The target is a bacterial antibiotic biosynthesis monooxygenase: MIARLWRGWVRTTDRAAYVDYIERTGMAEYRRTPGNHGAWMLARDLEDGRTEIVTLSFWASRDAIRGFAGDDIERAVFYPDDDRYLVDRETTVTHYEVVADAG

The starting binder is an antibody Fv: VH: QVQLQQPGTELVNPGASLKMSCKTSGYNIAYYWMHWVKQTPGQGLEWIGAIQAIEDFTSYSQKFKGKATLTTDTSSSTAYMQLSSLTSEDSAVYYCARENRFYFDYWGQGTSVTVSS VL: QIVLTQSPSSLAVSVGEKVTLSCKSSQSHSSSSIASNTPAWYQQKSGRSPKLLLHWISIRASGVPDRFTGSGSGTDFTLTISSVKAEDLAVYYCQQLDNYLLTFGGGTKLEIK

Structure prediction before any mutation:
Amino acid sequence: MIARLWRGWVRTTDRAAYVDYIERTGMAEYRRTPGNHGAWMLARDLEDGRTEIVTLSFWASRDAIRGFAGDDIERAVFYPDDDRYLVDRETTVTHYEVVADAG
Amino acid sequence: QVQLQQPGTELVNPGASLKMSCKTSGYNIAYYWMHWVKQTPGQGLEWIGAIQAIEDFTSYSQKFKGKATLTTDTSSSTAYMQLSSLTSEDSAVYYCARENRFYFDYWGQGTSVTVSS
Amino acid sequence: QIVLTQSPSSLAVSVGEKVTLSCKSSQSHSSSSIASNTPAWYQQKSGRSPKLLLHWISIRASGVPDRFTGSGSGTDFTLTISSVKAEDLAVYYCQQLDNYLLTFGGGTKLEIK
């Protein structure tokens, strides 16, 4: 199982609107993609007026991720209105092998 | 350059099965959903189903369950749809279409199927 | 299952007129449904396969002229042609995808007087 992690930053005043947008876009796409084993969107408000957003998703394999991200899975996937919200973002993503599960 | 190529016409007998092809080029068929769409003359577009080759996952419209079967051959970059137990109501144009994140950016030219009575 | 209702079913206009086409979904889409952000519009000329015109409600496909605009939210979506040209003679279809299920509208036939 492979974990996929991405980080981005929005103005804290936009946090609720961005979360709603990603629920209708990226989170919905995770839910629909075969081989996805779950996804979470995490938020942390920073002292500088930004909110850090993390998307964490779990996948059966790297090939399953290709059904979501295309051939170059190291590139982040963005939706049309992301530029409206994101004040900073990772353009590449980090993948981890899941080596233990306490579930 | 992305292309989806379909045979132009098929004439078939009632009760037969037909397996039609959608040959792709310019991209990796394994990474995209392939959809199939029916259009009866004088009618609108009707979704049949979709296949995602990497996970061998299929989804069908309720109307086409048991009628249509979707498969892929990734080594030949070809998607297939089989229609079973053909009747005159199956006479239509059938399109394949590539999905790119919830919309169809490329369409085949369509296969015109005529089921003779 | 979602039903998309397009109106009008047909209309005829003169070159240069403004046209607004309606697409209405039978189901309001919550924040957990992708369909609320994925409406797409297709143009189909006689004897041709459909062609993508707009996606994500309002984003024009490559090569689509600025006179085509999309808008909407909730259950109500529109396609507007600000100044119709003779080459816009076609049937226009809207589309939504909700999880694994996809639905087309019935189409609007646009004719040029």

HC and LC mark the antibody's heavy and light chains, each numbered sequentially; residues without a chain label are the target's. All structures and changes in binding here come from computation, not experiment.

The site spans a helical stretch from Tyr21 to Arg32, the loop at Pro34, a second helix around Asp63 to Phe68, and a loop holding Tyr79 and Pro80. At the start, HC Glu99 forms a salt bridge with Arg32, and HC Arg101 with Glu29. HC Trp33 lies against Arg32 and Pro34, and LC Trp56 against Thr25, Tyr79 and Pro80.

## Mutant 1: an acid in CDR-H1

What does HC Tyr31Glu do? Predicted affinity is much lower. The tyrosine rests against Arg66 and Asp71, whereas glutamate puts a negative charge near Asp63 and Asp71. Repulsion and lost packing are the likely causes, and the light chain also loses hydrogen bonds to the Arg32 backbone.

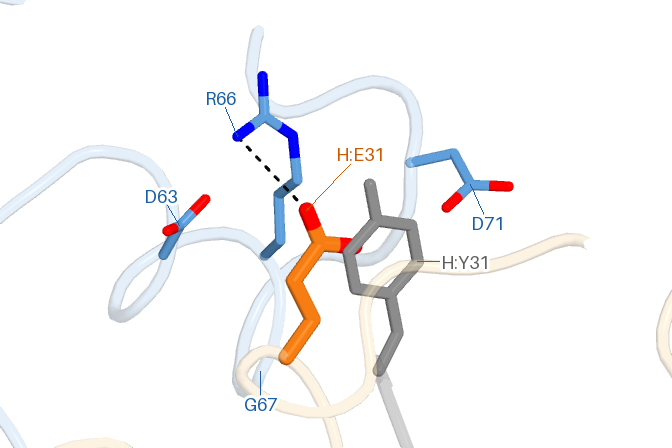
HC Tyr31Glu near Asp63, Arg66 and Asp71, with the old side chain gray, the new one orange and target residues blue. Dashes in these pictures mark polar contacts in a single prediction; the description keeps to bonds found in a majority of the models.

## Mutant 2: a glycine and two leucines

How do HC Phe57Gly, LC Ser31Leu and LC Ile34Leu fare together? Predicted affinity hardly moves, so the starting design remains the running best. HC position 57 gives up most of its contact with Pro34, LC position 34 leaves Ala28, and LC Leu31 finds no lasting partner. These contacts seem dispensable, though a new hydrogen bond from HC Gln52 to the Gly67 backbone may compensate.

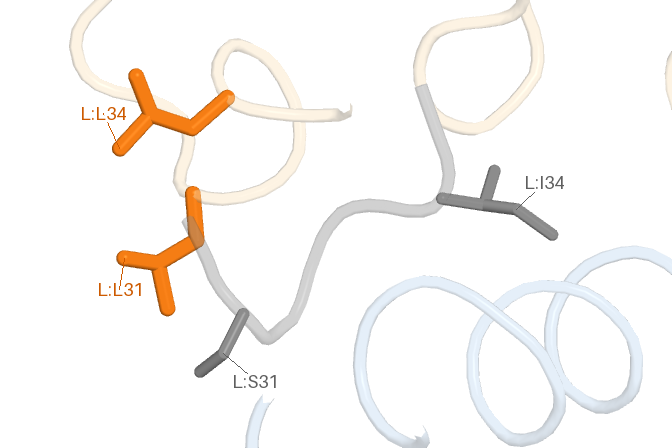
LC Ile34Leu and LC Ser31Leu, with the old binder overlaid on the new pose and no target residue near enough to draw.

## Mutant 3: three polar positions

What follows from HC Arg101Thr, LC Asn37Arg and LC Tyr100His? Predicted affinity falls sharply, and no reliable pose emerges. The original residues engage Glu29 and Phe68, Arg24, and Arg32, respectively. Threonine cannot keep the salt bridge to Glu29, and LC Arg37 may repel Arg24, but the effects cannot be separated.

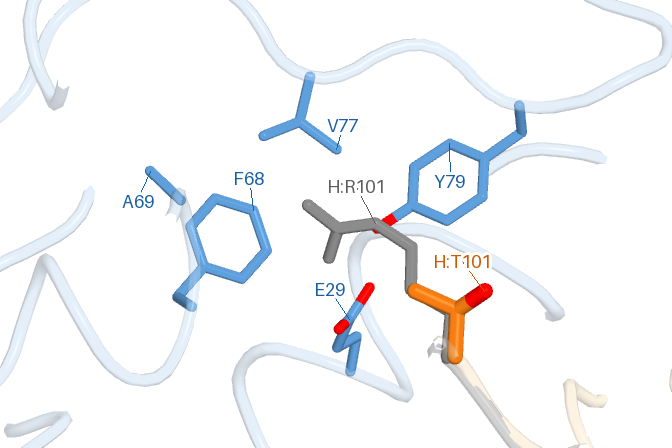
HC Arg101Thr overlaid on the earlier pose, near Glu29, Phe68 and Val77.

## Mutant 4: a charge reversal in CDR-H2

And HC Glu55Arg with LC Ile34Tyr and LC Leu97Met? This mutant has much lower predicted affinity and cannot be placed with confidence. Beforehand, HC Glu55 meets Pro34 and Gly35, LC Ile34 meets Ala28, and LC Leu97 meets Arg32. Longer or bulkier side chains may fit these spots poorly.

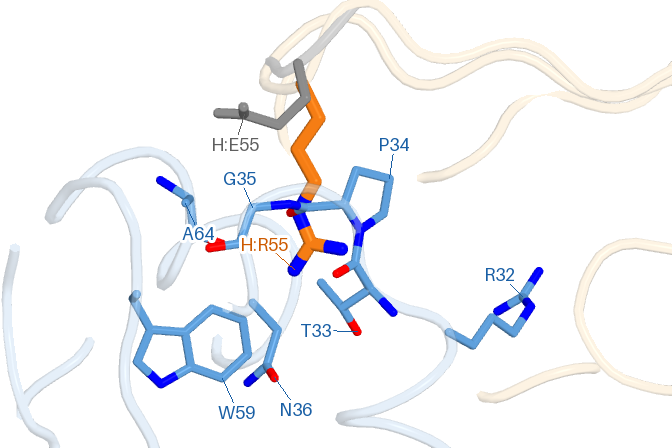
HC Glu55Arg overlaid on the earlier pose, beside Pro34, Gly35 and Asn36.

## Mutant 5: polar side chains

What happens with HC Ile54Asn, HC Glu55His and LC Ile34Ser? Predicted affinity is lower. HC Asn54 trades packing on Asp63 and Arg66 for a hydrogen bond to the Asp63 backbone, HC His55 bonds to the Pro34 backbone, and LC Ser34 lets go of Ala28. Polar groups must shed water to bind, so the new bonds may not repay the lost packing.

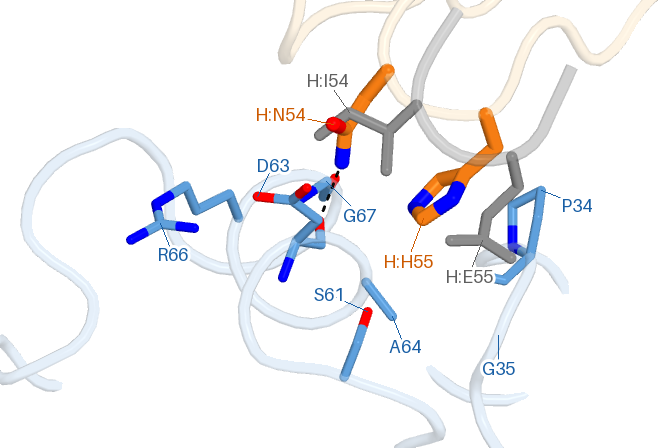
HC Glu55His and HC Ile54Asn near Pro34, Asp63 and Arg66.

## Mutant 6: a hydroxyl in CDR-H3

Does HC Phe102Tyr matter? Predicted affinity is higher, and this mutant becomes the running best. The ring still lies against Glu29 and Arg32, charged neighbors that may suit a more polar aromatic, although the hydroxyl shows no bond of its own. The pose also shifts: HC Tyr31 leaves Arg66 and Asp71 to pack against Asp63 and Ala64 and hydrogen-bond to Ser61.

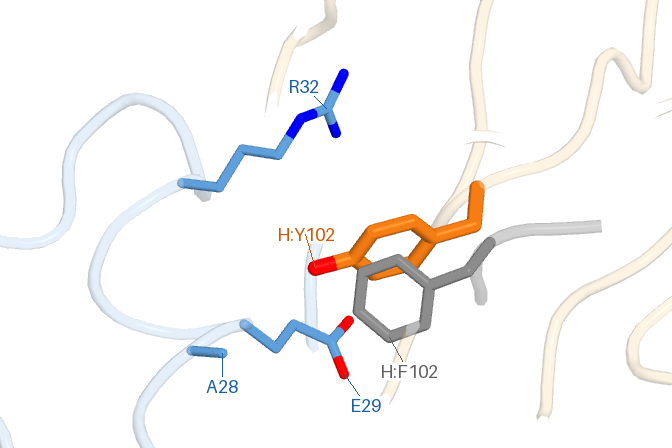
HC Phe102Tyr beside Ala28, Glu29 and Arg32.

## Mutant 7: two aromatics and a leucine

How does the running best take HC Gln52Phe, LC Ile34Leu and LC Asn99Tyr? The result is far lower predicted affinity, with no dependable pose. In the running best, HC Gln52 touches Pro34, LC Asn99 bonds to Arg32 through its backbone, and LC Ile34 lies against Thr25 and Tyr79. The leucine was tolerated in mutant 2, so crowding by the new rings is plausible, though that was a different background.

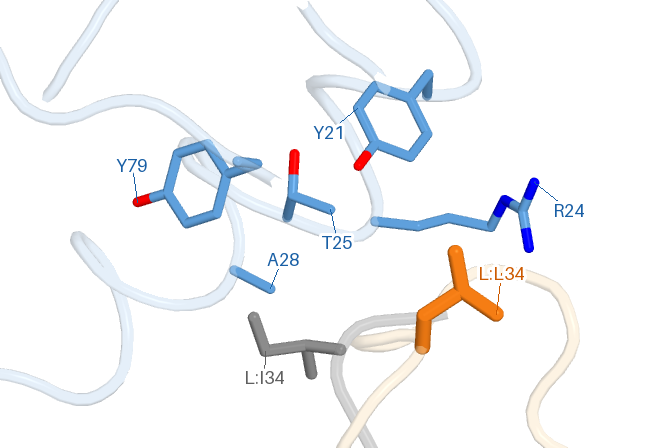
LC Ile34Leu near Arg24, Thr25 and Tyr79.

## Mutant 8: a longer amide

What comes of HC Asn100Gln? Predicted affinity is about the same, and the substitution is not kept. Asparagine only grazes Gly67, while the longer glutamine hydrogen-bonds to its backbone. The bond between LC Asn99 and Arg32 disappears, perhaps cancelling any gain.

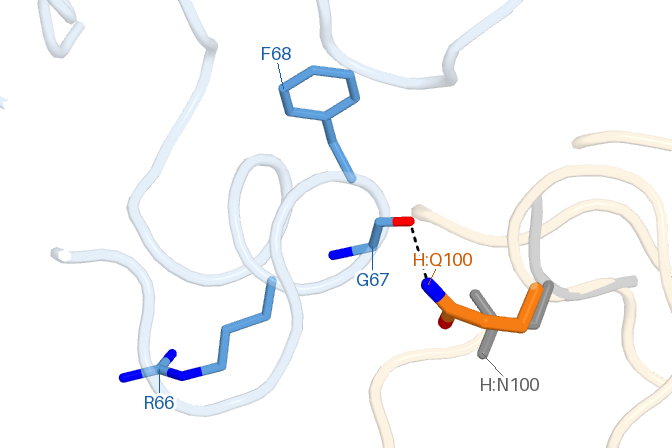
HC Asn100Gln near Arg66, Gly67 and Phe68.

## Mutant 9: two glutamates and a serine

What about HC Glu55Trp, HC Glu99Gln and LC Ser32Met? Predicted affinity drops steeply, and the pose is uncertain. Neutral glutamine cannot sustain the salt bridge from HC Glu99 to Arg32, a likely contributor. The others add bulk where HC Glu55 skims Gly35 and Asn36 and LC Ser32 touches Tyr21.

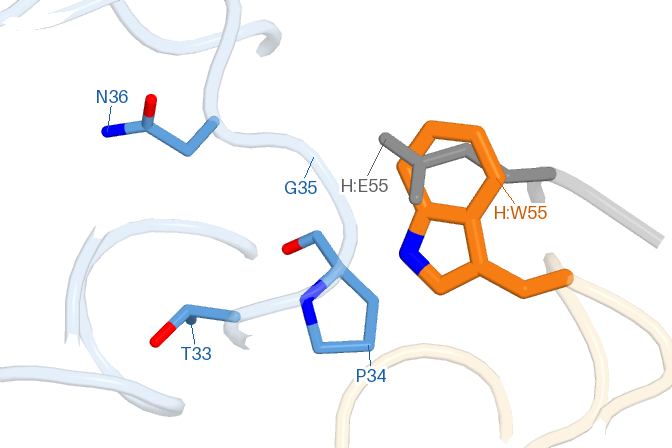
HC Glu55Trp beside Pro34, Gly35 and Asn36.

## Mutant 10: proline in CDR-L3

How does LC Leu97Pro fare? It leaves predicted affinity much lower. Leucine packs against Arg32, whose long side chain offers a partly nonpolar surface; proline loses that contact and may distort the loop. The pose shifts too, returning HC Tyr31 to Arg66 and Asp71.

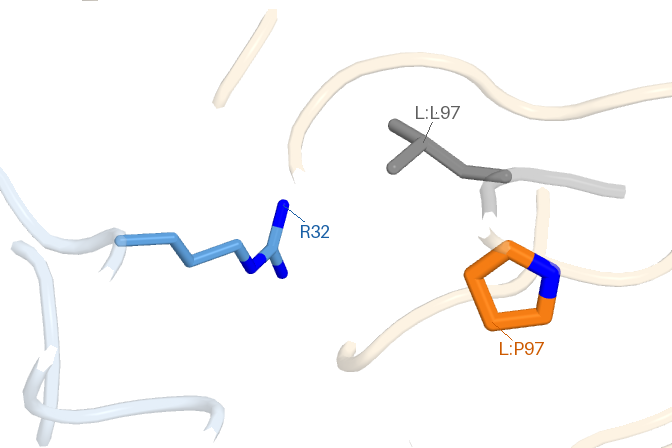
LC Leu97Pro with Arg32.

## Mutant 11: reworking CDR-L1

What do LC Ser32Asn, LC Ile34Pro and LC Asn37Val bring? Predicted affinity is essentially unchanged, and the running best stands. The loop exchanges packing on Tyr21, Thr25, Tyr79 and Pro80 for Glu23, Arg24, Ala28 and Arg31, suggesting it has more than one workable arrangement. HC Tyr31 moves back here too, so that movement alone probably does not explain mutant 10.

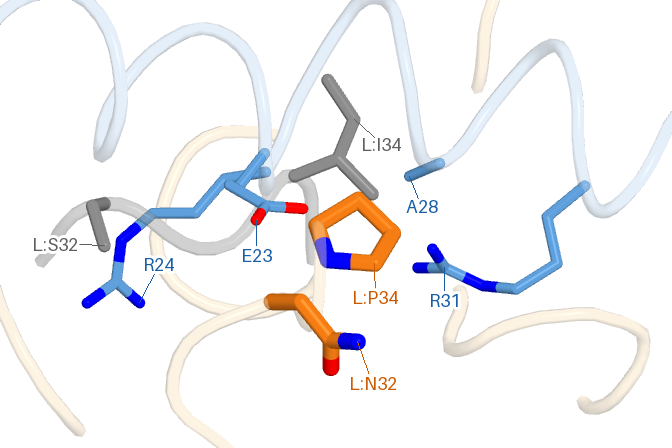
LC Ser32Asn and LC Ile34Pro near Glu23, Arg24, Ala28 and Arg31, with the old binder overlaid on the new pose.

## Mutant 12: arginine, glutamine and tryptophan

What is the effect of HC Glu55Arg, LC Ile34Gln and LC Asn99Trp? Predicted affinity is far lower, and no pose is trustworthy. Glutamine replaces a nonpolar group against Thr25 and Tyr79, and tryptophan adds bulk near Arg32. HC Glu55Arg recurs from mutant 4, but is never tested alone.

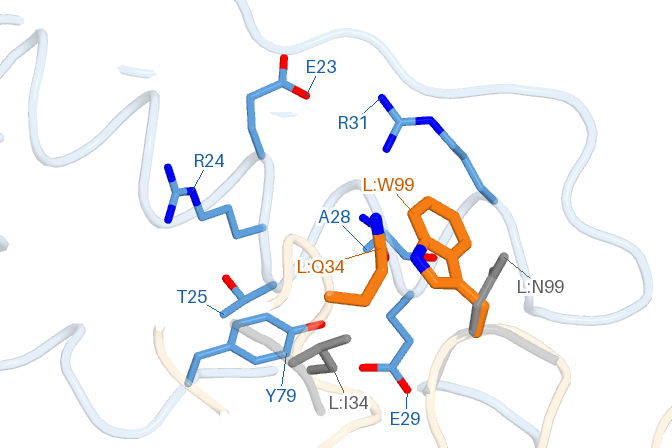
LC Ile34Gln and LC Asn99Trp overlaid on the earlier pose, near Thr25, Arg31 and Tyr79.

## Mutant 13: an amide in CDR-L1

What does LC Ser32Asn do alone? Predicted affinity holds level, and serine stays. Asparagine keeps the contact with Tyr21 and adds a hydrogen bond to Arg24, which may be worth little where water competes for both partners.

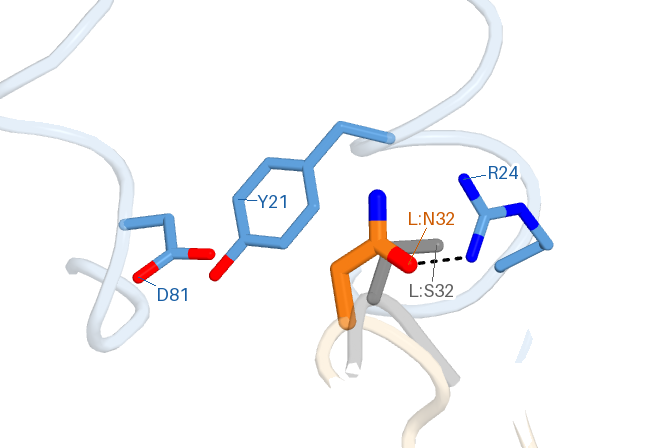
LC Ser32Asn near Tyr21, Arg24 and Asp81.

## Mutant 14: a methyl in CDR-L1

And LC Ser32Thr? There is no appreciable change in predicted affinity, and it is not carried forward. Threonine sits against Tyr21 as serine does, its extra methyl finding no new partner.

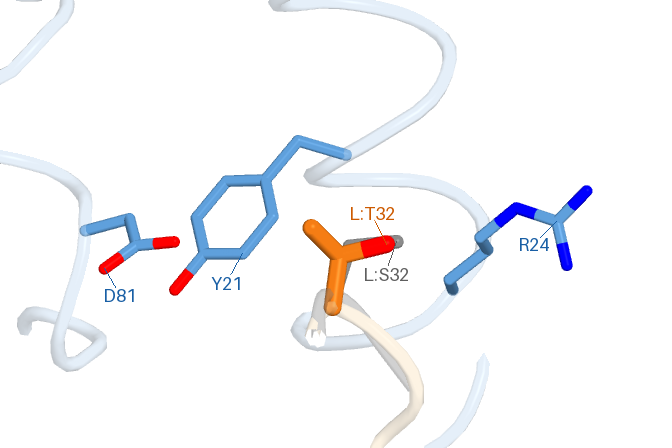
LC Ser32Thr near Tyr21, Arg24 and Asp81.

## Mutant 15: one base for another

What does HC Arg101Lys do? Predicted affinity is much lower. Lysine keeps the salt bridge to Glu29 and the hydrogen bond to the Phe68 backbone, but loses packing on Phe68, and the pose shifts. The contacts only partly explain so large a drop; arginine's flat guanidinium group probably fits in a way that charge alone cannot reproduce.

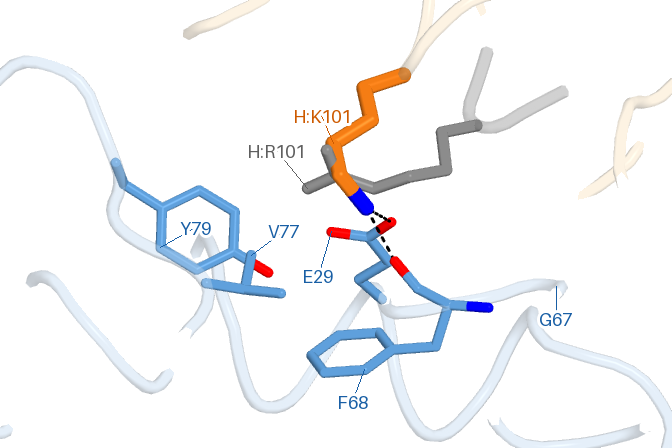
HC Arg101Lys near Glu29, Phe68 and Val77.

## Mutant 16: CDR-H3 and CDR-L2

How do HC Glu99Gln, HC Asn100Phe and LC Trp56Leu combine? Together they give far lower predicted affinity. HC Phe100 gains packing on Gly67, Phe68 and Gly70, but LC Leu56 holds only Pro80, losing Tyr79. The salt bridge to Arg32 vanishes, and HC Trp33 and HC Tyr102 lose that residue too. As in mutant 9, suspicion falls on the missing charge, without proof.

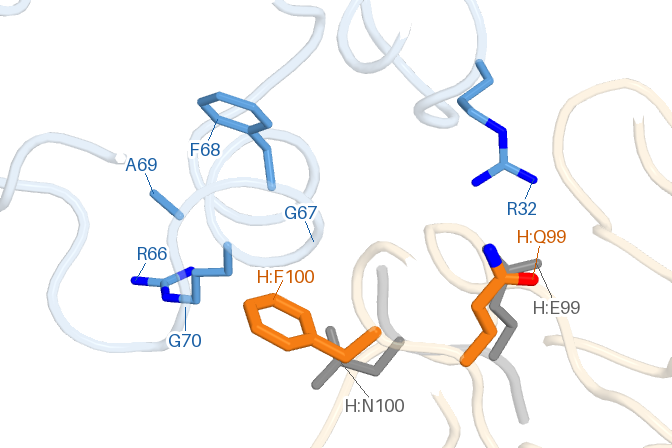
HC Asn100Phe and HC Glu99Gln near Arg32, Gly67, Phe68 and Gly70.

## Mutant 17: across the heavy-chain loops

What results from HC Asn28Thr, HC Ile54Tyr and HC Asn100Gln? Predicted affinity is higher, making this the running best. HC Thr28 hydrogen-bonds to Asp63, which asparagine only brushed. HC Tyr54 keeps isoleucine's contacts with Pro34 and Gly35, extends to His37 and Ala60, and hydrogen-bonds to His37. HC Gln100 again bonds to the Gly67 backbone. It made little difference alone, which points toward the other two substitutions, though neither is isolated.

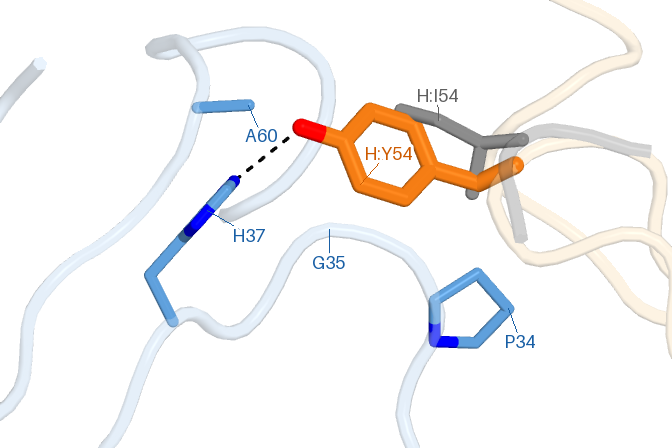
HC Ile54Tyr among Pro34, Gly35, His37 and Ala60.

## What the target wants

The best design overall carries HC Asn28Thr, HC Ile54Tyr, HC Asn100Gln and HC Phe102Tyr, with a confidently modelled interface and much higher predicted affinity than the start: VH: QVQLQQPGTELVNPGASLKMSCKTSGYTIAYYWMHWVKQTPGQGLEWIGAIQAYEDFTSYSQKFKGKATLTTDTSSSTAYMQLSSLTSEDSAVYYCAREQRYYFDYWGQGTSVTVSS VL: QIVLTQSPSSLAVSVGEKVTLSCKSSQSHSSSSIASNTPAWYQQKSGRSPKLLLHWISIRASGVPDRFTGSGSGTDFTLTISSVKAEDLAVYYCQQLDNYLLTFGGGTKLEIK

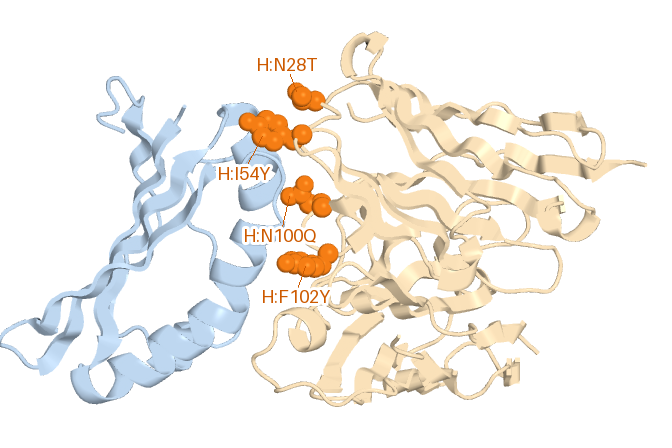
The final complex, with the target pale blue, the binder pale orange and side chains that differ from the start as orange spheres.

The predictions favor surrounding Arg32 with an acid at HC 99 and packing from HC Trp33, HC Tyr102, LC Leu97 and LC Tyr100. Beside it, Glu29 and Phe68 are best served by arginine at HC 101. Farther out, they favor tyrosine at HC 31 along the Asp63 helix and, on evidence from combined substitutions, tyrosine at HC 54, threonine at HC 28 and tryptophan at LC 56. CDR-L1 is more forgiving, with serine, threonine and asparagine all acceptable at LC 32.

They disfavor an acid at HC 31, lysine at HC 101 and proline at LC 97. Neutralizing HC Glu99 or placing large residues at HC 55 or LC 99 also looks risky, though these were only tried in combination. An added hydrogen bond is not enough by itself: the favored designs keep both salt bridges and the packing around them.